# Fitting a nanobody to the ribonuclease P protein

This site on the ribonuclease P protein component from Bacteroidota posed a mixed chemical problem. Hydrophobic side chains on a helix and neighboring strands lay beside a loop rich in lysine and arginine, so a binder had to cover nonpolar surface while accommodating positive charge and exposed backbone. All structures and effects on binding described here were computed, and none was tested by experiment.

Target sequence: MQKAERLSSKKEIALLFKAGQNFFIAPLQVIYLHNQNLSENLLQAAFTVSKRKMPLAVNRNRIKRLMREAYRLNNSELKALLLEKKIPLSVVFIYTGNNLTTFNEIENKFKLVLKRLHATFSSDK

Starting nanobody: QVQLVESGGALVQPGGSLRLSCAASGFTLRPNINRWYRQAPGKEREWVAGMGYDGDFKSYEDSVKGRFTISRDDARNTVYLQMNSLKPEDTAVYYCNVDIAPEYWGQGTQVTVSS

The predicted pose of the binder on its target:
Amino acid sequence: MQKAERLSSKKEIALLFKAGQNFFIAPLQVIYLHNQNLSENLLQAAFTVSKRKMPLAVNRNRIKRLMREAYRLNNSELKALLLEKKIPLSVVFIYTGNNLTTFNEIENKFKLVLKRLHATFSSDK
Amino acid sequence: QVQLVESGGALVQPGGSLRLSCAASGFTLRPNINRWYRQAPGKEREWVAGMGYDGDFKSYEDSVKGRFTISRDDARNTVYLQMNSLKPEDTAVYYCNVDIAPEYWGQGTQVTVSS
Repeated sequence: MQKAERLSSKKEIALLFKAGQNFFIAPLQVIYLHNQNLSENLLQAAFTVSKRKMPLAVNRNRIKRLMREAYRLNNSELKALLLEKKIPLSVVFIYTGNNLTTFNEIENKFKLVLKRLHATFSSDK
Repeated sequence: QVQLVESGGALVQPGGSLRLSCAASGFTLRPNINRWYRQAPGKEREWVAGMGYDGDFKSYEDSVKGRFTISRDDARNTVYLQMNSLKPEDTAVYYCNVDIAPEYWGQGTQVTVSS
């Protein structure tokens, strides 16, 4: 994932918790914000895993890698929509599961989540 | 019917502590972002803290970082704001908030920090 597509600033992530909207498609919580402060990038994403539910760092890092890959492979329609409508979007994807999962399972959830985001911004003006 | 009810506001001395509570009914707090705001007299309402689905993911306004802690008791469907090292500038009405489309607010609870 390109550096410009990463949501890594503590300030930017805090803004999501301050003003973002959310939805939940288990095991993913999705927090998103139409962030007019983003000047160059139309879609920035962060990926997090609950430390409380998954205490071992190796397992959290594995889940994060699976999420990033699922996102990368499935985000092209959302990216195209946001570019067409000139909507800068910040998103954090939070894995809330207690256990490791397969790539296929997490990819299926990411398809649902990204389709939901696409539908949300297809209707907006 | 969705309802948020804040409690725990009081008059305290500078340096004191308070714990605010926000009890939710008609919906579950856990899958939603839970937020605290405050409004001082003559000022716009400002965000104070937010917490996501899992209690690990918390965010705070800069002026309260290290002094305030947001938390939630899922069994009681209640979100808390622990406020330590209180200052006169923390004087405000404190509100809890959830945006489940539509957005819901509590009635507020008054915190006054004064010698």

Numbering is sequential along each chain and follows no antibody scheme. Each round tested one mutation against the parent sequence, meaning the best design up to that point.

## CDR2 and the hydrophobic patch

Round 1 changed binder glycine 52 to aspartate, and the design ranked lower. Gly52 had only grazed target Phe17 and Gln29, and the mutant could not be placed reliably. A charged side chain may have been hard to fit beside the phenylalanine, and glycine stayed.

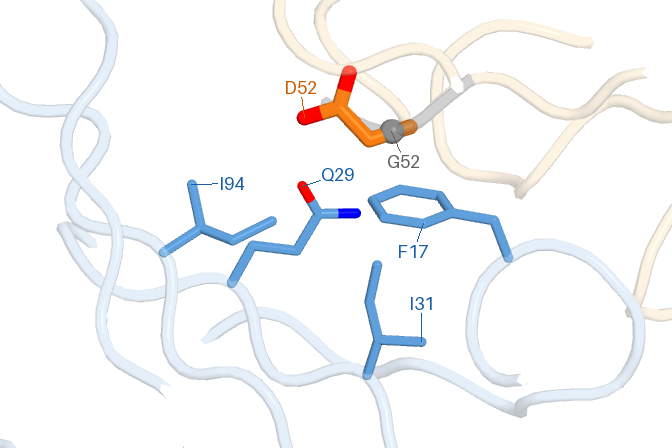
Glycine 52 to aspartate, with the old residue in gray, the new one in orange, and target Phe17, Gln29, Ile31 and Ile94 in blue. Dashes in these pictures mark polar contacts in a single prediction; some don't hold up in repeat predictions, and the text doesn't count them.

In round 2, mutating binder phenylalanine 57 to isoleucine made the modelled interaction stronger. Isoleucine kept the ring's contacts with target Phe17, Ser50 and Ile94 but gave up Thr48 and Val49. Nearby, binder Asp54 lost its hydrogen bond to target Ser50 while gaining a salt bridge to Lys53 and contact with Thr96. The smaller side chain may have let the loop settle more favorably. Ile57 entered the parent sequence.

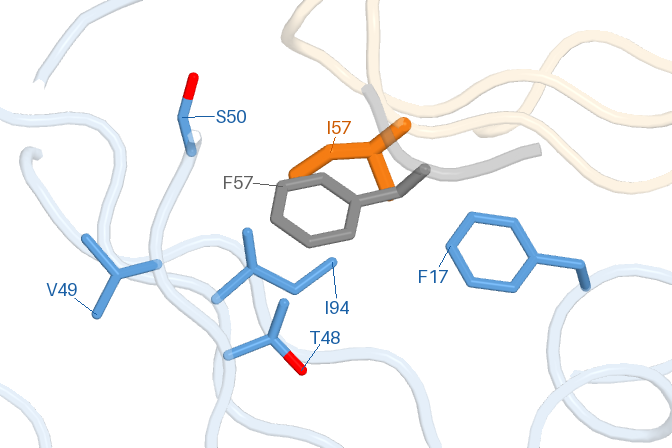
Phenylalanine 57 to isoleucine, with target Phe17, Thr48, Val49, Ser50 and Ile94.

## The helix end and the adjoining strand

Round 3 took binder arginine 35 to tyrosine, which ranked far lower and was dropped. Arginine had hydrogen-bonded to the backbone of target Phe17, Lys18 and Gly20 and rested against Lys18 and Ala19. The mutant gave no dependable model, but tyrosine probably could not replace a group with several donors suited to the carbonyls at a helix end.

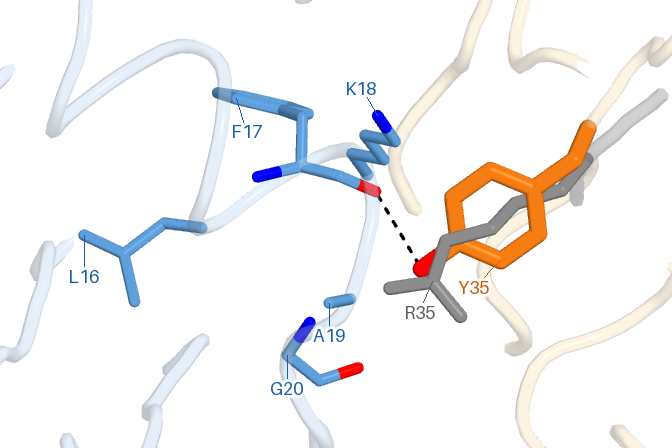
Arginine 35 to tyrosine, with target Leu16 through Gly20.

With binder aspartate 99 changed to tryptophan in round 4, the modelled interaction got weaker. This CDR3 aspartate had only skimmed target Gln21 and Asn22. The mutant's binding geometry was uncertain, so crowding by the large ring was only a possible cause. Asp99 remained.

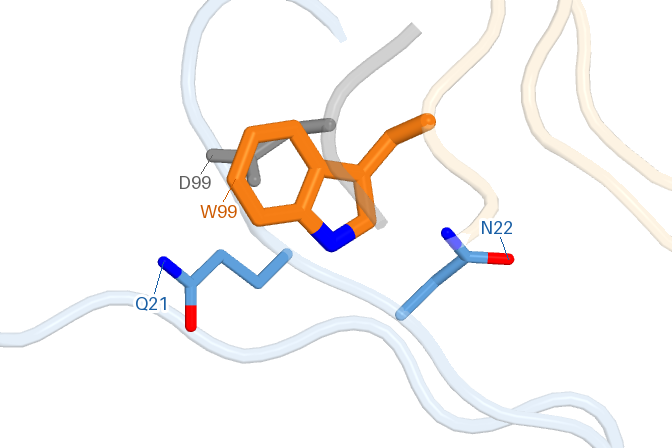
Aspartate 99 to tryptophan, near target Gln21 and Asn22.

Round 5 mutated binder isoleucine 33 to leucine, and the design ranked higher. This CDR1 position kept its contacts with target Asn22 and Ile31, reached Phe17 and gained a backbone hydrogen bond to Asn22. Binder Pro31 also came against target Phe24. Moving the branch point farther from the backbone apparently improved the fit, and Leu33 was carried forward.

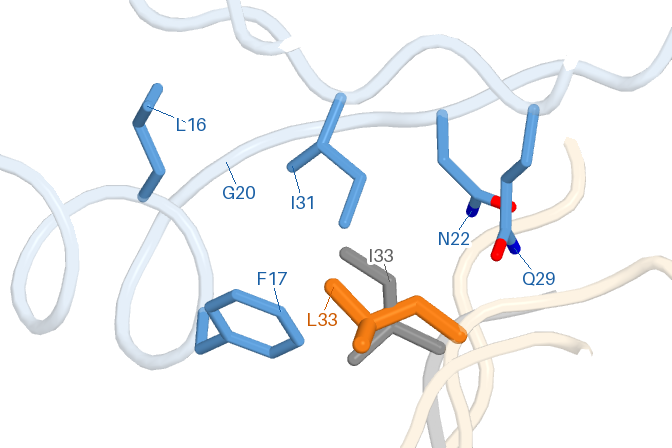
Isoleucine 33 to leucine, with target residues including Phe17, Asn22 and Ile31.

## The basic loop

Changing binder aspartate 56 to glutamine in round 6 made the modelled interaction much weaker. Aspartate had lain against target Ser50 and Arg52, hydrogen-bonding to Ser50 and to the backbone of Lys51 and Arg52. No trustworthy arrangement emerged for the mutant. A short carboxylate likely suited this positive loop better than a longer neutral amide, and Asp56 was kept.

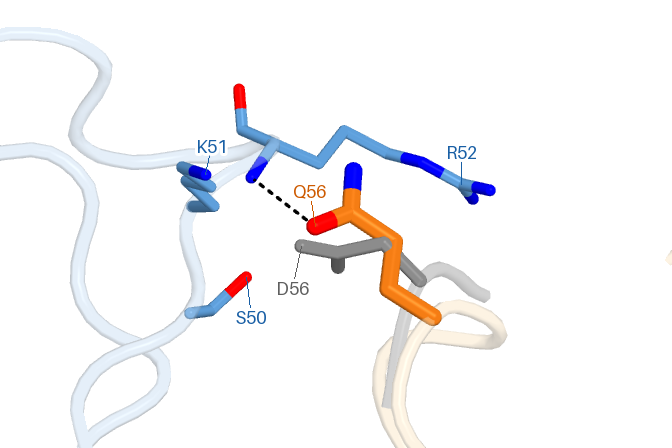
Aspartate 56 to glutamine, beside target Ser50, Lys51 and Arg52.

## The margins of the interface

Round 7, binder proline 31 to isoleucine, ranked lower and was set aside. Both residues touched target Phe24. Binder Tyr53 gained contacts with target Gln29 and Lys53, but binder Arg35 lost its hydrogen bond to target Phe17, and binder Asp54 and Ile57 lost touch with target Thr96 and Ser50, respectively. The bulkier residue may have shifted how the nanobody sat.

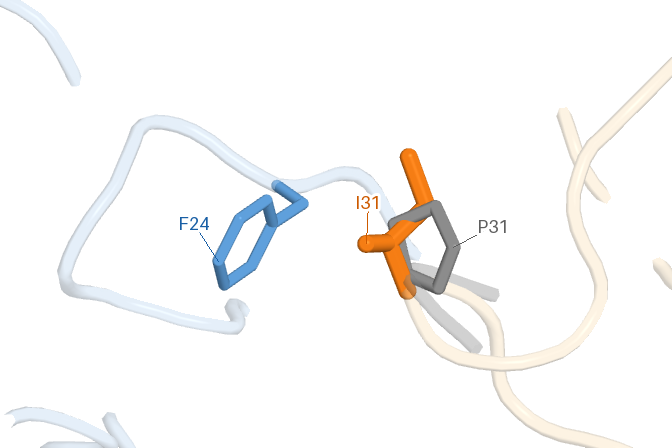
Proline 31 to isoleucine, beside target Phe24.

The ranking was essentially unchanged by binder aspartate 99 to asparagine in round 8. Asn99 made a backbone hydrogen bond to target Asn22 without evident benefit. The negative charge therefore seemed dispensable, although the parent sequence kept aspartate.

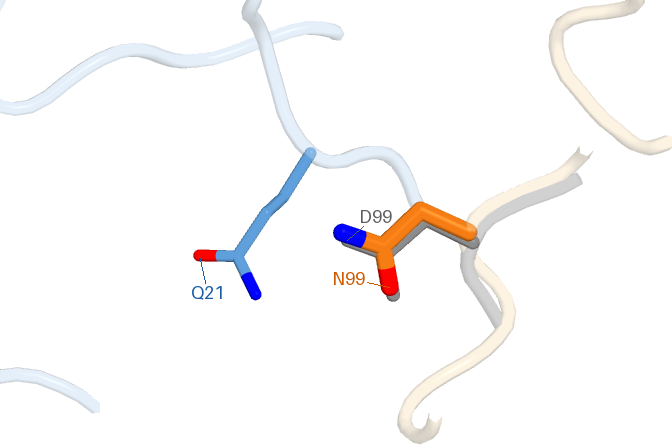
Aspartate 99 to asparagine, near target Gln21.

Round 9 changed binder lysine 58 to threonine, and the modelled interaction got much stronger. Neither residue touched the target consistently, and the only contact change was binder Asp54 leaving target Thr96, so the contacts did not explain the gain. Removing a positive charge near a basic target may have helped, as may threonine's preference for extended backbone. Thr58 joined Leu33 and Ile57 in the parent sequence.

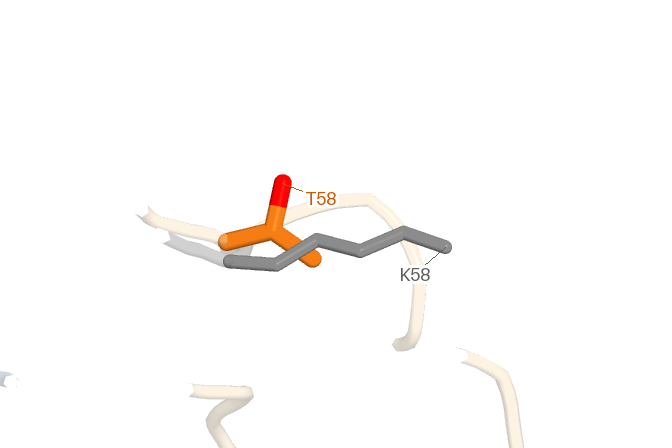
Lysine 58 to threonine, with no target residue close enough to be drawn.

In round 10, binder asparagine 32 to histidine ranked lower. Asparagine had brushed target Asn22 and Gln29, whereas histidine brushed only Asn22. Binder Leu33 lost its backbone hydrogen bond to that residue, and binder Pro31 gained one but left target Phe24. Binder Arg30 also approached the like-charged target Arg52. These shifts suggested a disturbed CDR1, and Asn32 stayed.

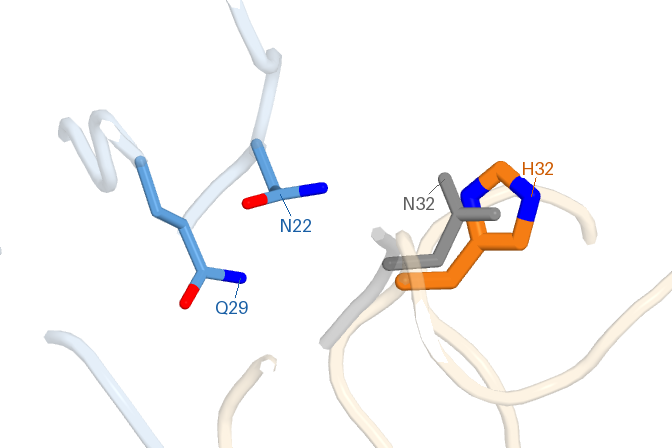
Asparagine 32 to histidine, near target Asn22 and Gln29.

## CDR1 and CDR2 across the strands

Mutating binder tyrosine 53 to leucine in round 11 left the modelled interaction much weaker. Leucine preserved the contacts with target Phe24 and Thr96 and the backbone hydrogen bond to Gln29, although binder Pro31 parted from target Phe24. These contacts hardly explained so large a drop. A broad aromatic ring may have covered the surface better, and tyrosine was retained.

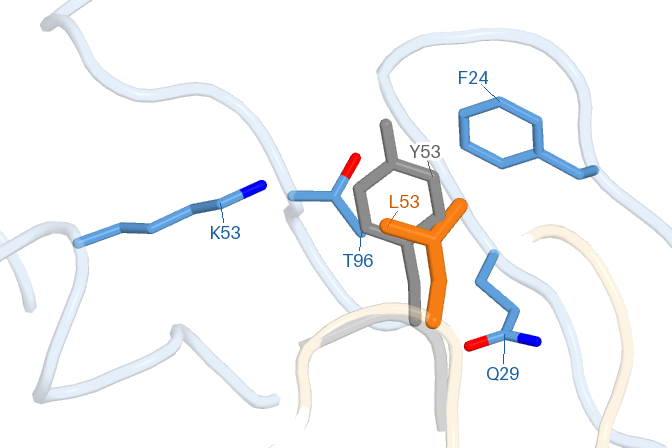
Tyrosine 53 to leucine, with target Phe24, Gln29, Lys53 and Thr96.

Round 12 took binder glycine 52 to proline, and the design ranked far lower. Proline pressed against target Phe17 and Ile94, where glycine had made little contact. Since aspartate had also fared poorly, the position probably needed glycine's small size or backbone freedom. The parent sequence was unchanged.

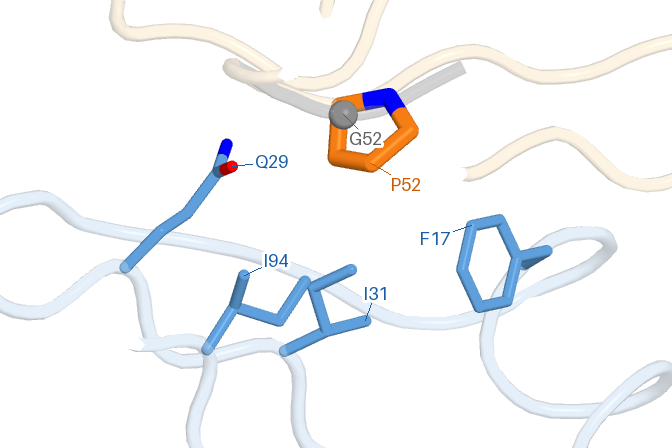
Glycine 52 to proline, with target Phe17, Gln29, Ile31 and Ile94.

Binder tyrosine 53 to alanine, in round 13, ranked far lower and was discarded. Alanine kept the backbone hydrogen bond to target Gln29 and leaned against that residue, but no longer reached Phe24 or Thr96. Together with the leucine result, this suggested that the backbone bond was insufficient without tyrosine's side chain.

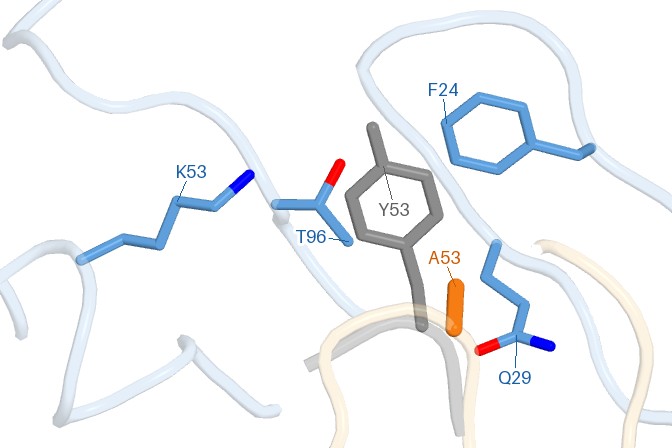
Tyrosine 53 to alanine, with target Phe24, Gln29, Lys53 and Thr96.

Round 14 changed binder proline 31 to threonine, and the modelled interaction held about steady. Threonine still met target Phe24, though without the backbone hydrogen bond to Gln29 that proline had by then. The ring seemed inessential, even though isoleucine had cost something. Pro31 remained.

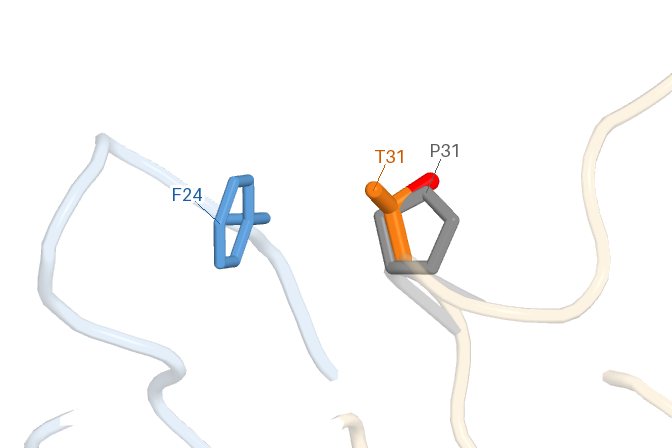
Proline 31 to threonine, beside target Phe24.

## From the hydrophobic patch to the basic loop

When round 15 mutated binder isoleucine 57 to alanine, the modelled interaction got much weaker. Isoleucine had nestled against target Phe17, Ser50 and Ile94, whereas alanine scarcely reached Phe17 and Ile94. Binder Asp56 also lost its packing against target Arg52. The position appeared to need hydrophobic bulk, with isoleucine fitting better than phenylalanine, and Ile57 stayed.

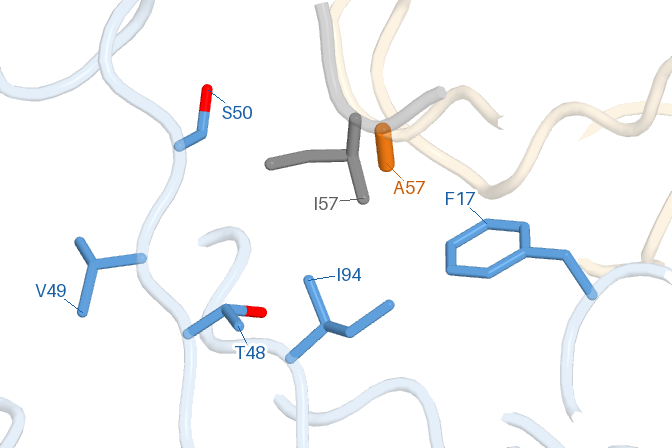
Isoleucine 57 to alanine, with target Phe17, Thr48, Val49, Ser50 and Ile94.

Round 16 returned binder leucine 33 to isoleucine, which ranked far lower. The contact with target Phe17 and the backbone hydrogen bond to Asn22 both disappeared. Losing the features gained in round 5 supported the inference that side-chain shape mattered here, and leucine was kept.

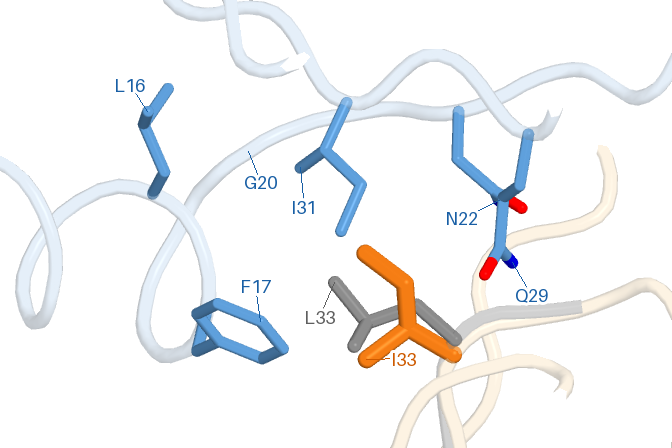
Leucine 33 to isoleucine, with target residues including Phe17, Asn22 and Ile31.

In round 17, binder aspartate 54 to glutamine made the modelled interaction much weaker. Glutamine still lay against target Ser50 and Lys53 and added a backbone hydrogen bond to Arg52, but the salt bridge to Lys53 was gone. The lost charge was the likeliest cause, and the mutation was not adopted.

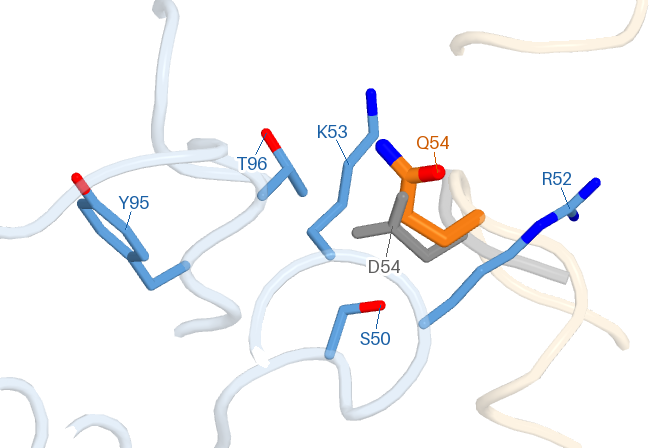
Aspartate 54 to glutamine, with target Ser50, Arg52, Lys53, Tyr95 and Thr96.

## The interface as a whole

The best design came from round 9. It carried Leu33, Ile57 and Thr58 and ranked far higher than the starting nanobody.

Final sequence: QVQLVESGGALVQPGGSLRLSCAASGFTLRPNLNRWYRQAPGKEREWVAGMGYDGDITSYEDSVKGRFTISRDDARNTVYLQMNSLKPEDTAVYYCNVDIAPEYWGQGTQVTVSS

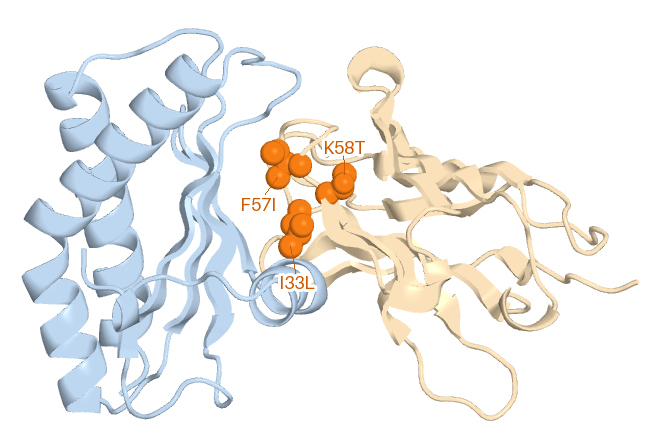
The final complex, with the target in pale blue, the binder in pale orange and the side chains that differ from the start as orange spheres.

The predictions favored medium-sized aliphatic side chains around target Phe17, specifically binder Leu33 and Ile57, along with binder Tyr53 across target Phe24 and Thr96. They favored short acids, binder Asp54 and Asp56, against the basic loop, and binder Arg35 as a hydrogen-bond donor at the helix end. Framework Tyr37 and Trp47 and CDR2 Ser59 also met the target helix but were never varied. Two binder positions mattered despite little or no direct contact: glycine was preferred at 52, and threonine over lysine at 58.

The models argued against replacing either loop-facing aspartate with glutamine, trimming Tyr53 or Ile57, and putting isoleucine at 33 or tyrosine at 35. At the binder's margins, Thr31 and Asn99 were tolerated, while the bulkier Ile31, His32 and Trp99 each weakened the predicted interaction.